# Fitting a minibinder to a Penicillium thioesterase domain

The starting design is a 73-residue minibinder that lays four strands and part of a helix against helices and loops of its target, a thioesterase domain-containing protein from Penicillium. All structures and binding effects described here come from computation, not experiment.

Target: MAPTPESEVLSDADFEQSLHDYLNRMNDFAQTKSWYPDFNKLEISIENFSQTPNPSVTYRFRVIEELCNNANVLHGGCAVLLVDDLTTVLLGALSKPGLFTRMGASKHLSATLIRPLRQGEEARIVSEIEYSGKNRAVLRAKLYRVESGELCAILENDRANTDPPVKSNL

Starting design: MKVEYLRPLGPFRTKDGAIVYLWLVKKDGKKGIAVLFDDDDELKEKLLDEDEIRKLLKPEDADYVIKSAEDDN

The predicted pose of the binder on its target:
């Protein structure tokens, strides 16, 4: 009388490994672009993750000089780019054939910048899938200053699924 | 090809600079590695053996991928 799983859910160990796999390879892949910040220097780490109630992952990093504007604070555009990539990691780690195997494409990407993060400060990004369906995923992220716990930014990434159709025998 | 998809392994940069998406799968009770690719507006899969993986990927990536397909017993 064991329940029959109707949908595939990764074990926590597999989910964690997939997050690390995508994060690690995203950083390597991202460094091939000339205008793209060198996120390799951030040494981003995964602090926490959960698949319930909504899939989420929490990252830690230090605000290094290369990410800052002339006022020595995290550049708002850099924050948006980082969140675009890191929320996409979450989608990739949970992808299935026909559902975000190609990590999708952003259709709406926005940020509300609330408080500055200064060079040298530790930051926390809490990312979450709010909704995921066959055609679309809505991801949110919140950026915090670790020392104070203050909310610094709220970000949203709406992504379209770009996978081609899956035939029944795949 | 009817396989069970266990988890994605993520994108890999191949030796020739392309990006491929690899998956840990199970077929007939055995773990394996599949690449998913777009062919004629359909998503297709191909199982890769160890020799194909080593030809495709840098040595450290190939070792990791091959190890991921080993049974845990």

The binder's first strand runs along a helical face of the target, from D14 to F29. Its middle strands cover the target loop from S95 to R102, and its fourth strand meets the target's tail, around P164 to L170.

Each variant is compared with the baseline, the best design so far. Substitutions always refer to the binder.

## The first strand and the N-terminus

What does Y5F+R7V do? Binder Y5 rests on target P97, while R7 lies against target D14 and Q17 and forms a salt bridge with D21. The variant is predicted to bind worse, and no reliable pose emerges. Losing the salt bridge is a plausible cause, but the two substitutions cannot be separated.

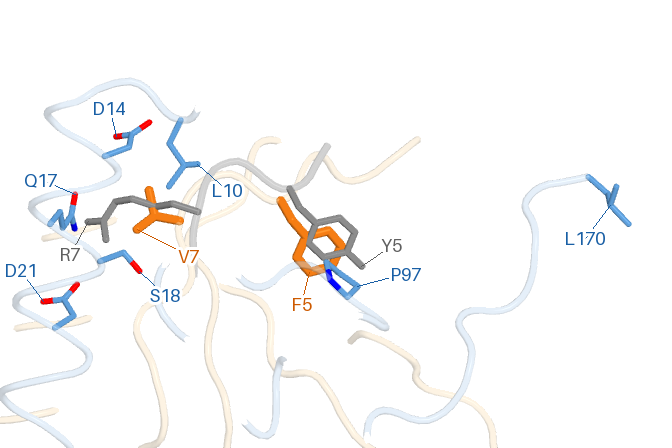
Y5F+R7V near target D14, Q17, D21 and P97, with old side chains gray, new ones orange and target residues blue. Only one of the repeated predictions is pictured each time, with dashes for its possible hydrogen bonds; only those that persist from model to model count as bonds in the text.

What about M1F, at a residue that only grazes target N169? Predicted binding is about the same. The ring reaches target P97 and V166, but binder E42 loses its salt bridge to target K167, perhaps offsetting any gain.

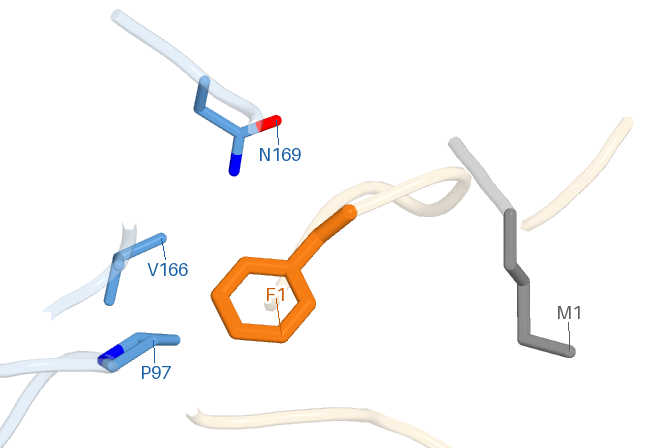
M1F near target P97, V166 and N169, with the old binder laid onto the new pose.

How does P8M fare? Binder P8 nestles against target Y22 and A93, and its backbone hydrogen-bonds to S18. The modelled interaction gets weaker, and the binder's placement becomes uncertain. Proline's compact, rigid ring may suit this spot better than a long, flexible chain.

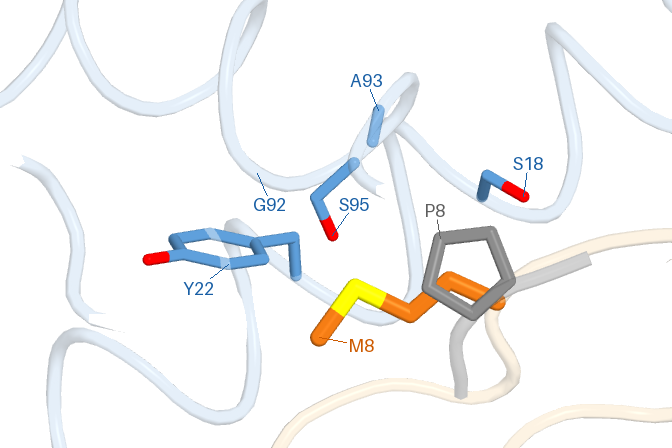
P8M with target S18, Y22 and A93.

And P11I, which replaces another proline touching target Y22? This is expected to be a weaker binder. There is no trustworthy pose to inspect, but the proline may help shape the strand to follow the target helix.

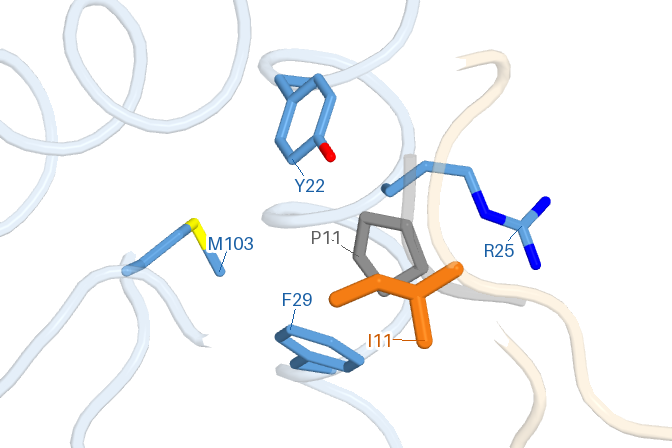
P11I with target Y22, R25 and F29.

## The fourth strand and the target's tail

What happens with E42F, given that binder E42 forms a salt bridge with target K167? The score hardly moves. The phenylalanine lies against target P165 and K167, and binder K44 now touches K167 too, so packing may make up for the lost charge pair.

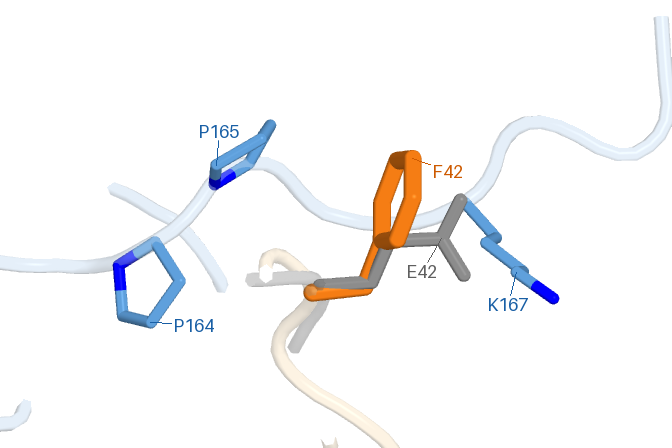
E42F with target P164, P165 and K167.

Does K2N+E45W matter? Binder K2 brushes target N169, and E45 leans on target L170. The modelled interaction stays about as strong. N2 finds no lasting partner, while W45 meets target A2 and P3 instead, apparently trading one peripheral contact for another.

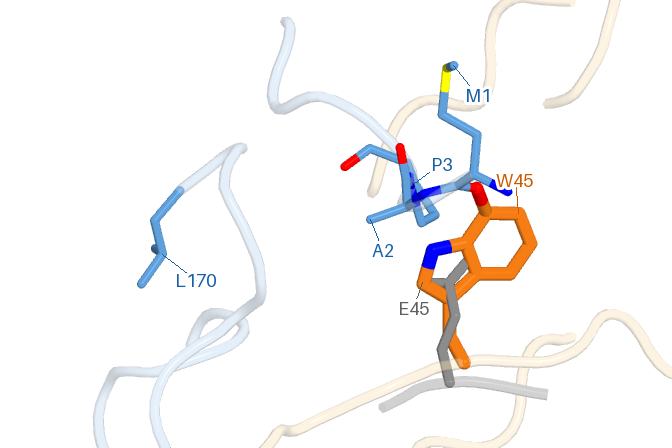
E45W with target A2, P3 and L170.

What if that glutamate beside target L170 changes alone, as E45F? Predicted binding is essentially unchanged. The ring touches the same leucine, suggesting that extra hydrophobic surface adds little here.

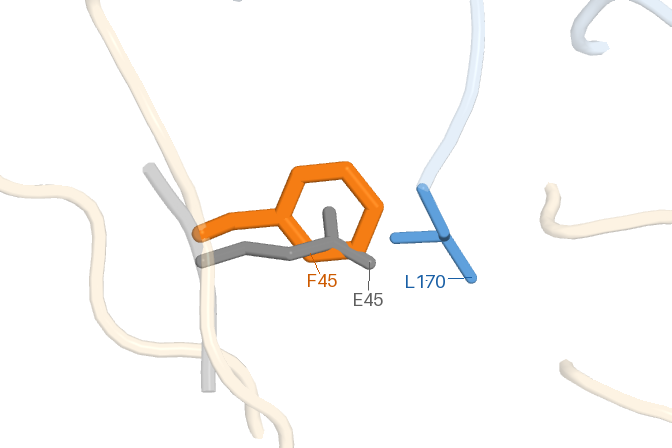
E45F beside target L170.

## Along the helical face

How does R13K compare, where binder R13 lies against target F29? It is about level with the baseline by the score. Lysine keeps the contact, probably because both side chains offer the ring a long aliphatic stem.

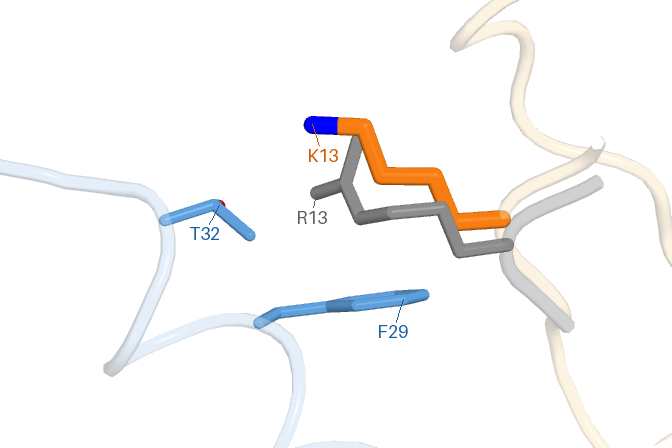
R13K with target F29 and T32.

What follows from R7N+F12Q? Binder R7 contacts target D14, Q17 and D21, and F12 sits against target R25. The pair is predicted to impair binding, and the complex has no well-defined arrangement. Both variants that remove R7 do worse, hinting that this acidic patch favors a positive charge, though neither changes R7 alone.

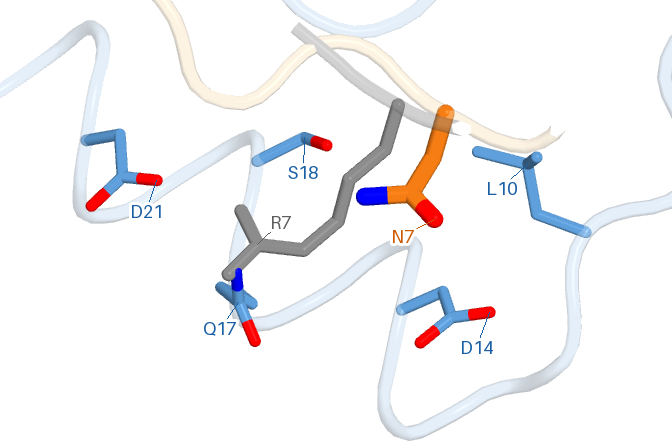
R7N with target D14, Q17 and D21.

## The central loop and the adjoining tail

What does Y21F change, when binder Y21 only skims target T101, R102 and M103? Predicted binding holds roughly steady. The phenylalanine settles against T101 and R102, so the hydroxyl seems dispensable.

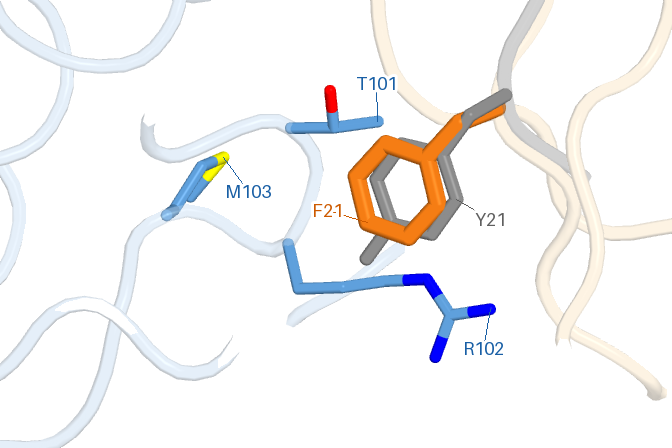
Y21F with target T101, R102 and M103.

How about M1W, replacing the methionine that lightly touches target N169? The variant is expected to bind about as well as the baseline. Tryptophan reaches target L170, while the salt bridge from binder E42 to target K167 disappears. As with M1F, gain and loss may cancel.

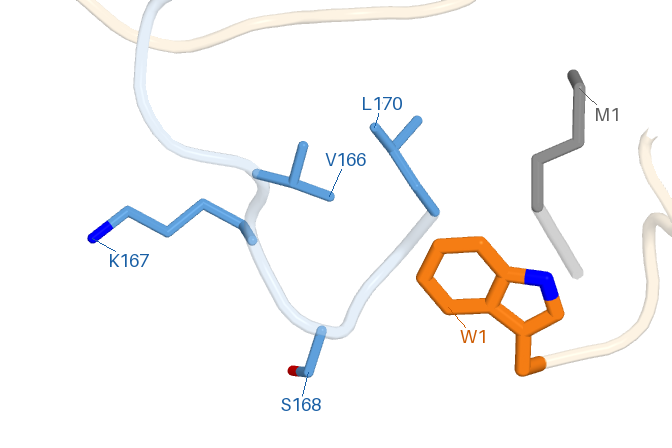
M1W near target K167 and L170, with the old binder laid onto the new pose.

What comes of L43F+S68E? Binder L43 contacts target P97, P164, V166 and L170 and shares a backbone hydrogen bond with P165, while binder S68 has no stable target contact. The variant is predicted to bind better and becomes the baseline.

F43 sits among target T101, R102, D163, P164 and V166, and its backbone pairs with both P165 and K167. Binder L47 also gains contact with target L170. The ring may wedge between loop and tail, helping the tail line up with the fourth strand. E68 stays out of the interface, making L43F the likelier contributor, although neither is tested alone.

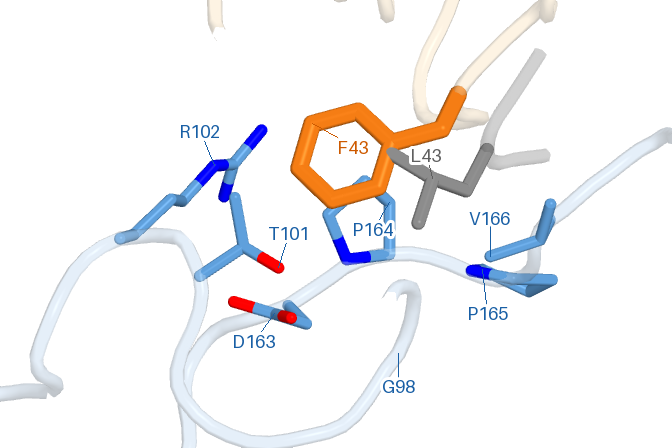
L43F among target T101, R102, D163, P164 and V166.

Where does Y5S+E45K lead? In this baseline, binder Y5 rests on target P97, while E45 touches target V166, S168 and L170 and hydrogen-bonds to S168. The variant is inferior by the score and is set aside. S5 merely grazes target E8, K45 scarcely reaches L170, and binder P11 loses a backbone hydrogen bond to target R25. Both substituted sites shed contacts, so either could be responsible.

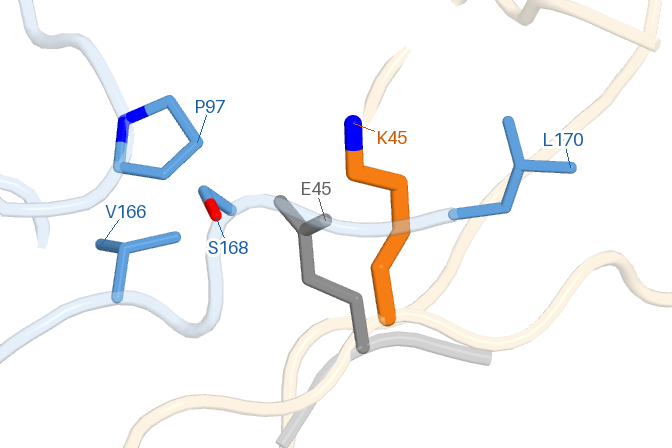
E45K with target V166, S168 and L170.

What is the effect of A34S, at a third-strand residue in marginal contact with target L170? It is predicted to improve binding and is carried forward. The serine's contact with L170 is just as marginal, so the contacts do not explain the gain.

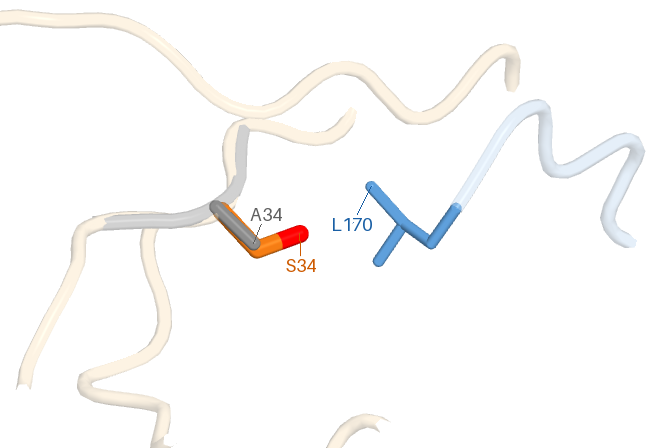
A34S near target L170.

And W23Y, where binder W23 in the second strand lies across target S95, K96, P97 and T101? The modelled interaction gets much stronger, and this variant becomes the baseline. Tyrosine keeps those contacts and adds hydrogen bonds to S95, T101 and the backbone of K96. Its smaller ring probably places the hydroxyl where the loop's polar groups can use it. Elsewhere, binder P8 exchanges its hydrogen bond to target S18 for a packing contact.

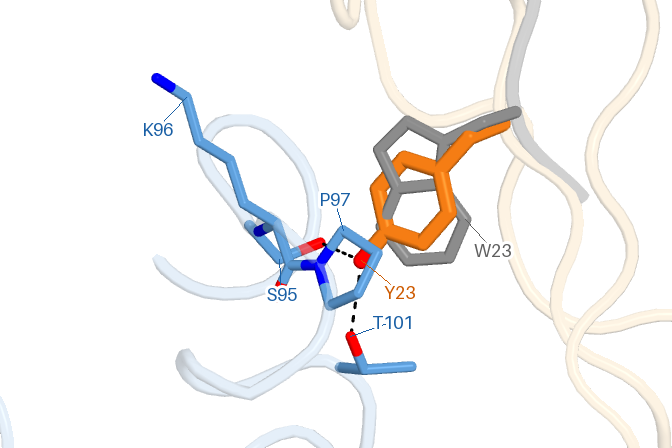
W23Y with target S95, K96, P97 and T101.

## The whole interface

The best design carries W23Y+A34S+L43F+S68E. It is predicted to bind far better than the starting design, and its interface is modelled with confidence.

Final design: MKVEYLRPLGPFRTKDGAIVYLYLVKKDGKKGISVLFDDDDEFKEKLLDEDEIRKLLKPEDADYVIKEAEDDN

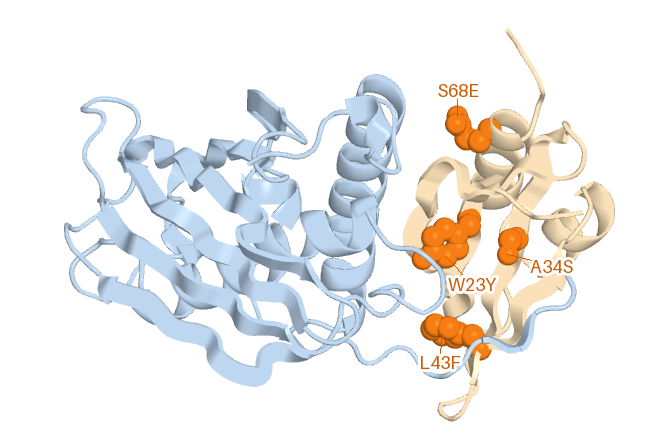
The final complex, with the target pale blue, the binder pale orange and side chains that differ from the start as orange spheres.

The predictions favor a tyrosine at binder position 23, where it can both cover the target's central loop and hydrogen-bond to it. They also favor phenylalanine at 43, tested only alongside E68, with the fourth strand paired to the target's tail. Serine at 34 is preferred to alanine for reasons that remain unclear.

Along the helical face, the predictions favor keeping prolines at 8 and 11 and, less certainly, a positive R7 opposite target D21 and aromatic rings at 5 and 12. They argue against disturbing this stretch of the first strand, and offer little reward for adding aromatic bulk at positions 1, 42 or 45.